Biochemist: Which surface of the target does this nanobody cover? The target is a bacterial DUF1653 domain-containing protein.

Target sequence: MNCKRTIMQGQKYRHFKGKEYLVLYIAKHSETLEDLVVYQALYGERGIWVRPLEMFIEQVELEGRLVNRFEEL

Starting nanobody: QVKLEESGGGLVQAGGSLRLSCAASGSSVIRYDIGWFRQAPGKEREFVADIEAFTGTPYYADSVKGRFTIYRDNYKNTVYLQMNSLKPEDTAVYYCNAEDPRTNRDYWGQGTQVTVSS

Structure prediction before any mutation:
Amino acid sequence: MNCKRTIMQGQKYRHFKGKEYLVLYIAKHSETLEDLVVYQALYGERGIWVRPLEMFIEQVELEGRLVNRFEEL
Amino acid sequence: QVKLEESGGGLVQAGGSLRLSCAASGSSVIRYDIGWFRQAPGKEREFVADIEAFTGTPYYADSVKGRFTIYRDNYKNTVYLQMNSLKPEDTAVYYCNAEDPRTNRDYWGQGTQVTVSS
């Protein structure tokens, strides 16, 4: 299932492997103007990561099923 | 791009141990979130453990914490899953998976059977 999704600052998300993250900010890339999701791991060293919004909302195929790579909690 | 080959599966008694290997070729294991899923008959494929690209930070599913250890040998370009205190419910086909965090592409091995007898 391919859905356009709204990603919300301050909301938690679960990666399809079960890892949890907090979205800190939605930012713009200063040169390309693409939206970027700034998020923090809620495990381990609690690292802060960034990726394009389009990649954050992508689906992954597991055994022929499409699941969200990051699912809202 | 990366090819994955699992080995080390087999038949083992409950309480026993096995070590699975996932040998990679075509690219370095350090570049991927690489680890294991498993699938028991009639069930959905479930996450077991992985090692984060570059940092080497392991992450485990709750069902295997304390019993399984995942580690990476960059020289051998191989990821290992040490499985201790095995239970019949660990019986499954174990699949190596490499997730490329830069492209969201996933690569899968062919699977190796682990059977734990009571």

Structural biologist: Mostly strands and loops, where the target's positively charged Lys17, Lys19 and Arg69 sit among its aromatic Phe16, Tyr43 and Trp49. The binder meets them with CDR2, CDR3 and framework residues. Numbering is sequential along each chain, with no antibody scheme. All structures and binding effects here are predictions, not experimental findings.

Biochemist: The binder's CDR2 Asp50 forms salt bridges with target Lys17 and Lys19, and its Tyr59 rests against target Lys19 and Tyr43. Is binding worse or better with Asp50→Ser + Tyr59→Lys?

Structural biologist: Far worse in the prediction, with no reliable placement of the binder. Removing an acid and adding a positive charge near lysines could both hurt.

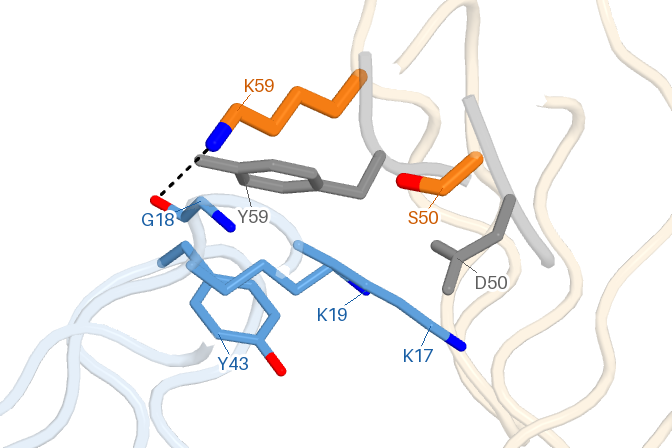
Asp50→Ser + Tyr59→Lys, with old side chains gray, new ones orange, and target residues, including Lys17, Lys19 and Tyr43, blue. Here and below, any dashes link polar atoms that lie close in one sampled model; the text goes by what most predictions agree on, which may be fewer bonds.

Biochemist: In CDR3, Asn104 hydrogen-bonds to target Arg51, Glu58, Arg69 and the Met55 backbone. Say whether Tyr59→Lys + Asn104→Ser raises binding.

Structural biologist: It doesn't; predicted binding falls sharply, leaving the complex uncertain. Serine may be too short for that network, though either edit could be responsible.

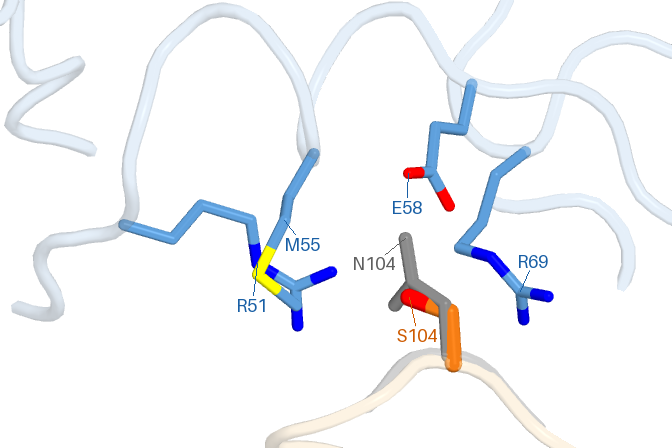
Asn104→Ser, overlaid on the earlier pose, near target Arg51, Glu58 and Arg69.

Biochemist: CDR3's Arg102 grazes target Met55, and its Asp106 pairs with target Arg69. Does Asp50→Ser + Arg102→Glu + Asp106→Glu disrupt association?

Structural biologist: Yes, modelled association is severely disrupted, and no dependable arrangement emerges. Losing Asp50's salt bridges is one plausible cause.

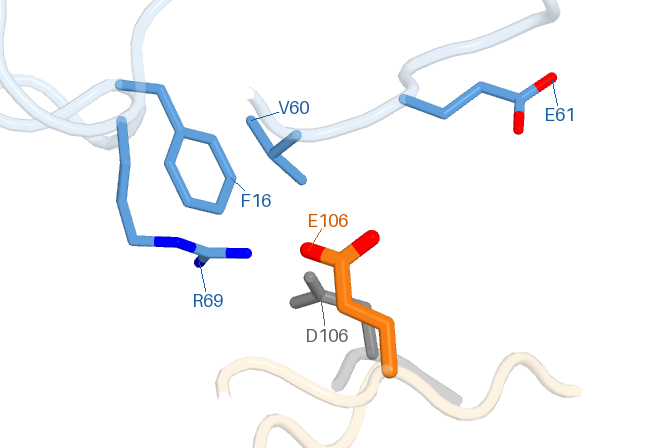
Asp106→Glu, overlaid on the earlier pose, near target Phe16 and Arg69.

Biochemist: CDR3's Glu99 bridges target Lys17 and Arg69, hydrogen-bonds to target His15 and lies against target Phe16. Does Asp50→Met + Glu99→Gln + Asp106→Glu retain less affinity than the start?

Structural biologist: Yes, far less is predicted, with no trustworthy pose. Neutralizing two acids facing target Lys17 probably contributes.

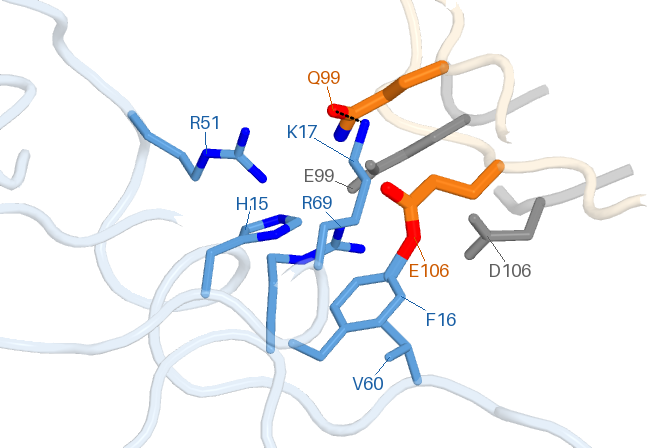
Glu99→Gln + Asp106→Glu near target His15, Lys17 and Arg69.

Biochemist: Should I prioritize Tyr59→Asp, replacing the ring beside target Lys19 and Tyr43?

Structural biologist: No; predicted binding drops steeply, and the binder's position is unclear. A short acid apparently cannot replace the ring's packing, even beside a lysine.

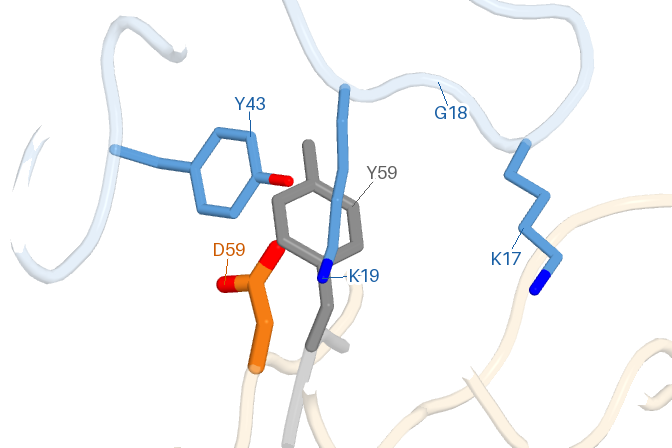
Tyr59→Asp near target Lys19 and Tyr43.

Biochemist: Is binding worse or better with Tyr59→Asp + Glu99→Met, which also replaces the acid between target Lys17 and Arg69?

Structural biologist: Far worse, as modelled, without a credible complex. Methionine cannot form salt bridges, but Tyr59→Asp alone already does severe damage.

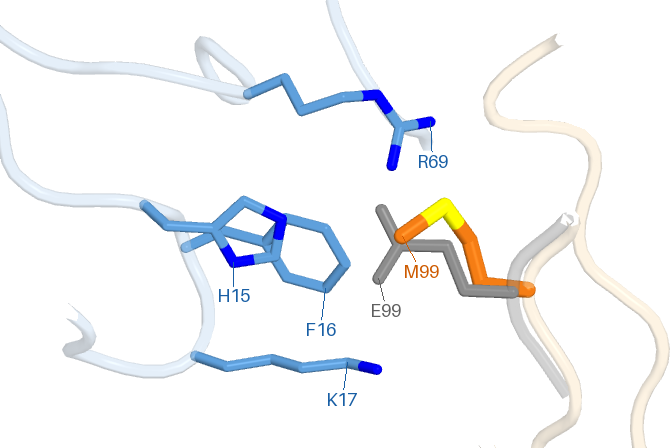
Glu99→Met, overlaid on the earlier pose, near target Lys17 and Arg69.

Biochemist: CDR3's Asn97 only brushes target Lys17. Say whether Asn97→Glu raises binding.

Structural biologist: It does, in the prediction. Glu97 forms a salt bridge with that lysine, probably helped by both its charge and its longer reach. This becomes the best design so far, and the edit carries forward.

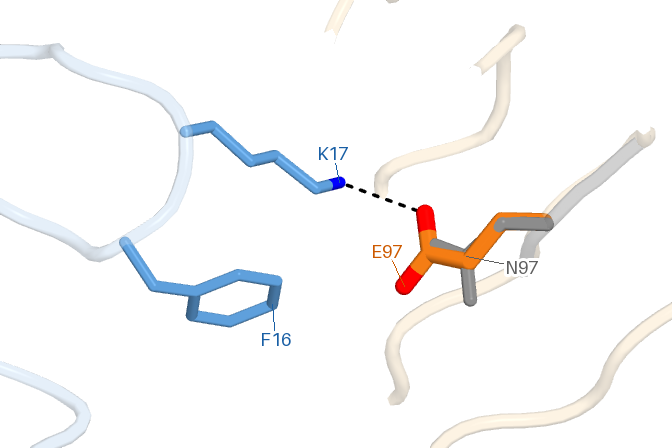
Asn97→Glu near target Phe16 and Lys17.

Biochemist: CDR2's Glu52 lies against target Trp49. Does Glu52→Phe disrupt association?

Structural biologist: Yes, predicted association weakens, so Glu52 stays. The ring touches target Lys19 and Tyr43 as well as Trp49; those added contacts don't explain the decline.

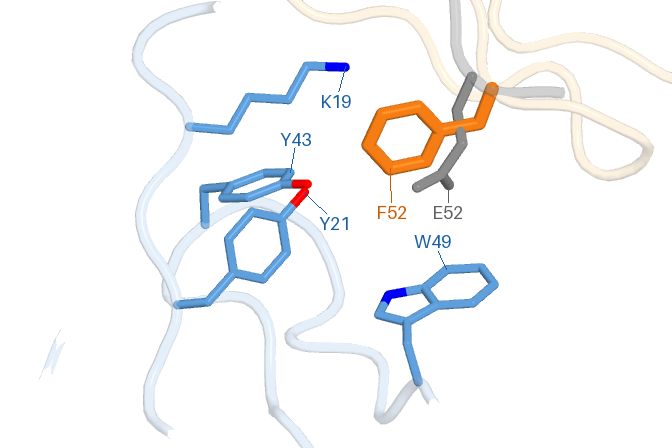
Glu52→Phe near target Lys19, Tyr43 and Trp49.

Biochemist: Tyr59→Ile + Arg102→Ile + Asn104→Asp alters the CDR2 ring, a glancing contact with target Met55 and the CDR3 hydrogen-bond network. Does it retain less affinity than the best design so far?

Structural biologist: Yes, much less is expected, and the pose is unresolved. Losing the ring or placing an acid beside target Glu58 could each be costly.

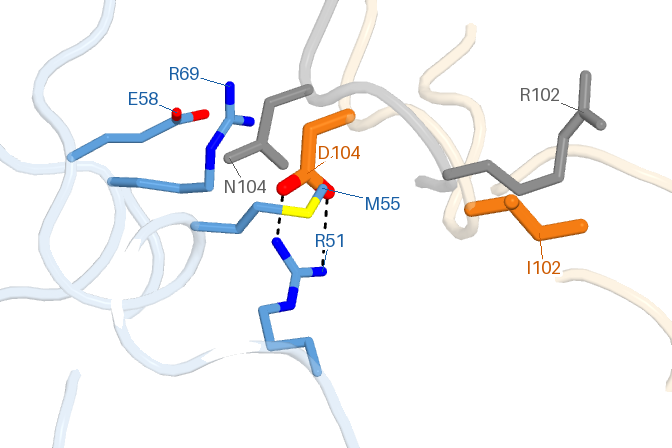
Arg102→Ile + Asn104→Asp near target Met55, Glu58 and Arg69.

Biochemist: Should I prioritize Glu99→Ala, trimming the side chain that reaches target His15, Phe16, Lys17 and Arg69?

Structural biologist: No; computed binding falls heavily, with no reliable placement. This single edit suggests that Glu99 is an anchor, even with Glu97 present.

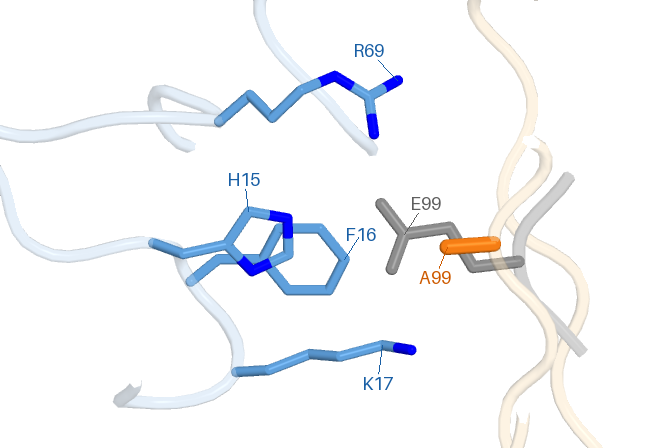
Glu99→Ala near target His15, Phe16, Lys17 and Arg69.

Biochemist: Is binding worse or better with Tyr59→His, swapping the ring against target Lys19 and Tyr43 for another?

Structural biologist: Far worse by prediction, and the interface is uncertain. Histidine's smaller, more polar ring seems unable to reproduce tyrosine's fit.

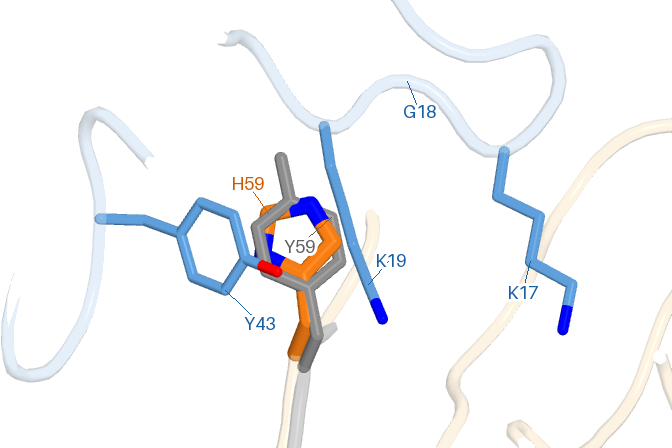
Tyr59→His near target Lys19 and Tyr43.

Biochemist: CDR1's Arg31 and CDR2's Thr55 lack lasting target contacts, while CDR3's Pro101 skims target Arg51 and Met55. Say whether Arg31→Asn + Thr55→Ile + Pro101→Arg raises binding.

Structural biologist: It does, as modelled, and all three carry forward. Arg101 lies against target Trp49, and its backbone hydrogen-bonds to target Arg51; the binder's Asn31 and Ile55 make no steady contact. Replacing proline may free the backbone to bond, but that edit isn't isolated.

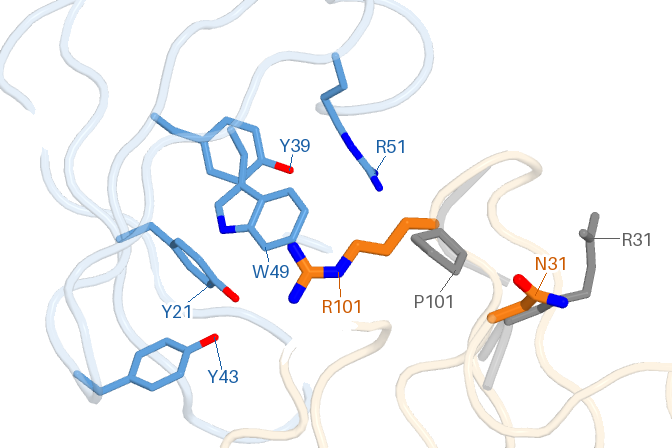
Arg31→Asn + Pro101→Arg, with target Trp49 and Arg51.

Biochemist: Binder Glu52 still touches target Trp49. Does Glu52→Phe disrupt association in this background?

Structural biologist: No, predicted association is about the same, and the edit isn't kept. Phe52 touches that tryptophan while binder Arg101 loses it, possibly an even trade.

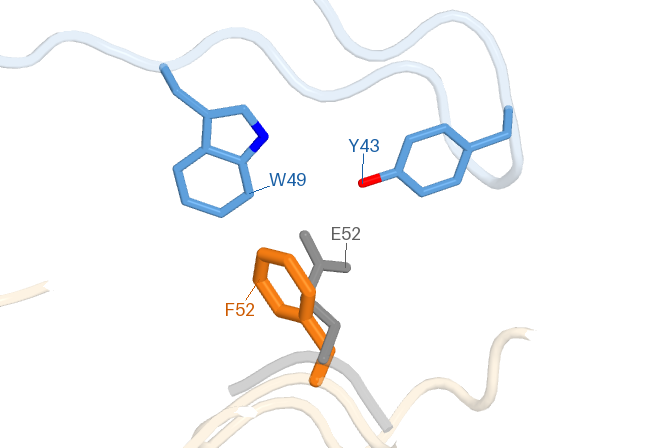
Glu52→Phe near target Tyr43 and Trp49.

Biochemist: Asn31→Asp + Glu97→Asn + Arg101→Pro changes a noncontacting residue and partners of target Lys17, Trp49 and Arg51. Does this variant retain less affinity?

Structural biologist: Yes, far less is predicted, with no dependable pose. The reversions presumably forfeit the gained contacts. Since the start docks with Asn97 and Pro101, Asp31 may also hurt.

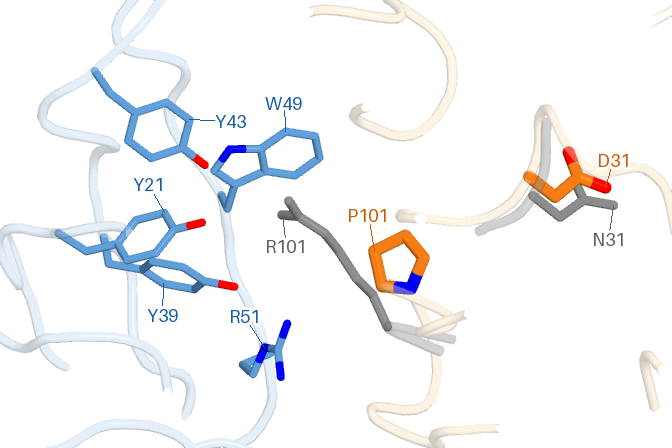
Asn31→Asp + Arg101→Pro, with target Trp49 and Arg51.

Biochemist: CDR3's Thr103 grazes target Met55, and its Asp106 pairs with target Arg69. Should I prioritize Thr103→Ile + Asp106→Leu?

Structural biologist: No particular reason; expected binding is about level, so neither is kept. Ile103 remains peripheral, while Leu106 settles against target Phe16 and Val60. That hydrophobic packing may offset losing the salt bridge and binder Glu99's hydrogen bond to target His15.

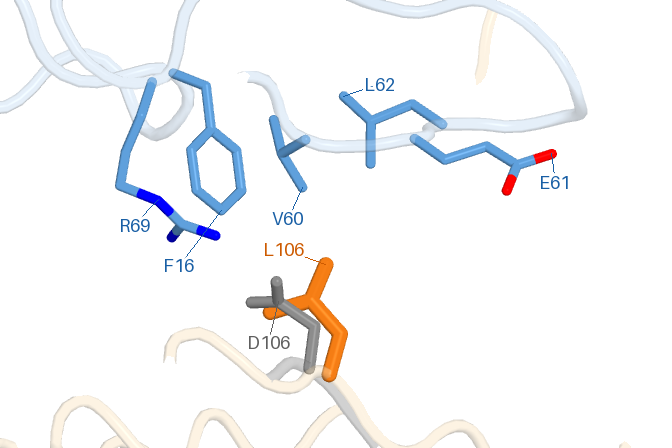
Asp106→Leu near target Phe16, Val60 and Arg69.

Biochemist: In CDR2, Ala53 has no steady contact, while its neighbour Glu52 touches target Trp49. Is binding worse or better with Glu52→Phe + Ala53→Met?

Structural biologist: Better, by prediction, and both carry forward. Phe52 touches target Trp49, while Met53 has no steady partner. Elsewhere, binder Asp33 gains a salt bridge to target Lys19, and binder Ile55 and Thr57 meet target Trp49 and Tyr43 respectively, though some CDR3 packing goes. Glu52→Phe alone is neutral here, so Met53 may reshape the loop, perhaps together with Phe52.

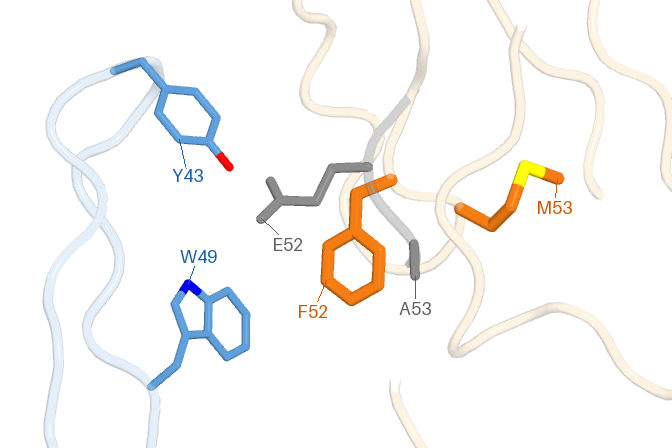
Glu52→Phe + Ala53→Met, with target Tyr43 and Trp49.

Biochemist: CDR2's Thr57 now touches target Tyr43 and hydrogen-bonds to target Glu45. Say whether Thr57→Ile + Thr103→Ile + Asp106→Ser, also changing residues facing target Met55 and Arg69, raises binding.

Structural biologist: It doesn't; predicted binding is far lower. Ile57 keeps only packing against target Glu45, Ile103 makes glancing contacts, and Ser106 has no steady partner. Losing two polar interactions with little compensation is a likely cause.

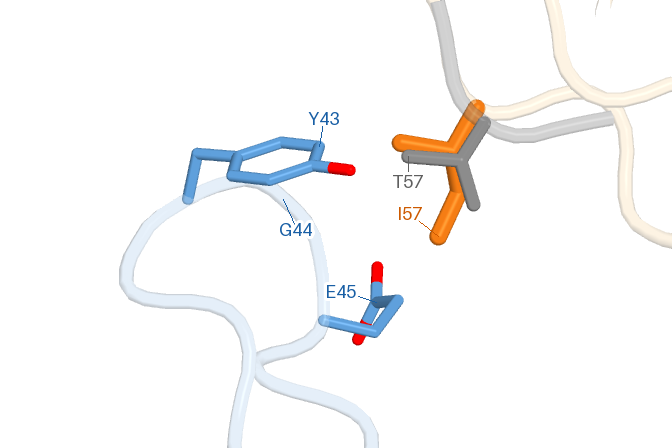
Thr57→Ile near target Tyr43 and Glu45.

Biochemist: Does Thr57→Val, at that same contact with target Tyr43 and Glu45, disrupt association?

Structural biologist: No, modelled association is essentially unaffected, and Thr57 stays. Valine only skims that target loop, so the hydrogen bond appears dispensable.

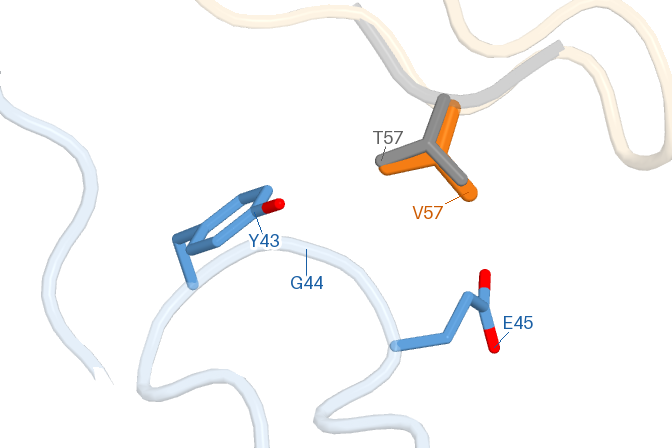
Thr57→Val near target Tyr43, Gly44 and Glu45.

Biochemist: Does Asp106→Leu alone, replacing a partner of target Arg69, retain less affinity than the best design so far?

Structural biologist: No, predicted affinity is about the same, and Asp106 stays. Leucine again meets target Phe16 and Val60, apparently compensating for the salt bridge, while binder Ile55 loses contact with target Trp49.

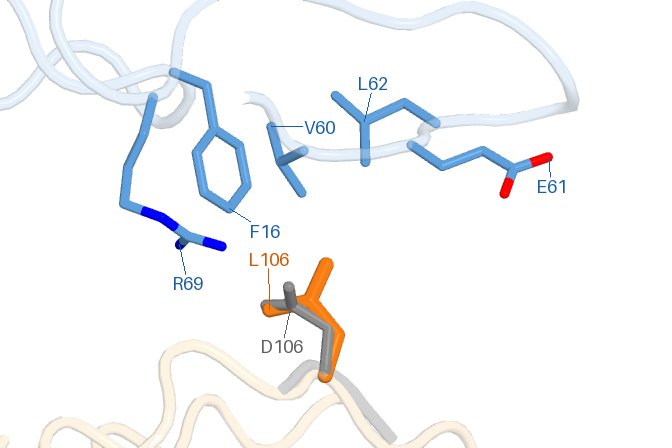
Asp106→Leu near target Phe16, Val60 and Arg69.

Biochemist: Which design is best overall?

Structural biologist: The one carrying Arg31→Asn + Glu52→Phe + Ala53→Met + Thr55→Ile + Asn97→Glu + Pro101→Arg. It is predicted to bind far better than the start, with a confidently modelled interface.

Its sequence: QVKLEESGGGLVQAGGSLRLSCAASGSSVINYDIGWFRQAPGKEREFVADIFMFIGTPYYADSVKGRFTIYRDNYKNTVYLQMNSLKPEDTAVYYCEAEDRRTNRDYWGQGTQVTVSS

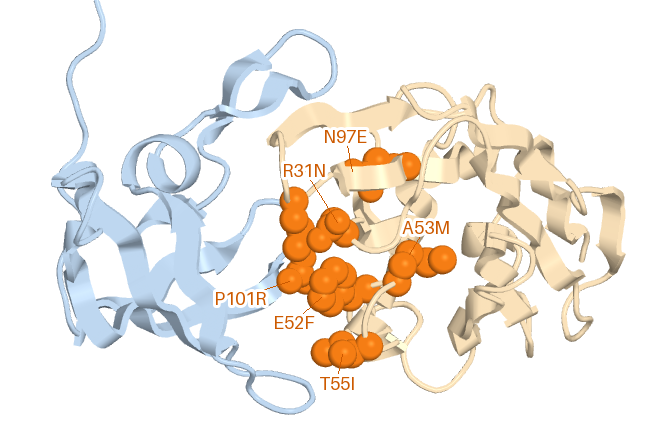
The final complex, with the target pale blue, the binder pale orange and side chains differing from the start as orange spheres.

Biochemist: What does this target want from a binder?

Structural biologist: The predictions favor acids facing target Lys17, Lys19 and Arg69. Single edits support the binder's Glu97 and Glu99, and its Asp33 and Asp50 add salt bridges. They also favor tyrosine at binder position 59 and probably Asn104's hydrogen-bonding amide, although Asp50 and Asn104 change only alongside other edits. Framework Phe37 and Phe47 supply packing around target Lys17.

Near target Trp49 and Arg51, binder Phe52 is favored when paired with Met53, and Arg101 as a set with Asn31 and Ile55. Binder position 57 tolerates valine, and 106 accepts aspartate or leucine. The predictions argue against replacing Tyr59, stripping out the central acids, or assuming that more contacts mean tighter binding.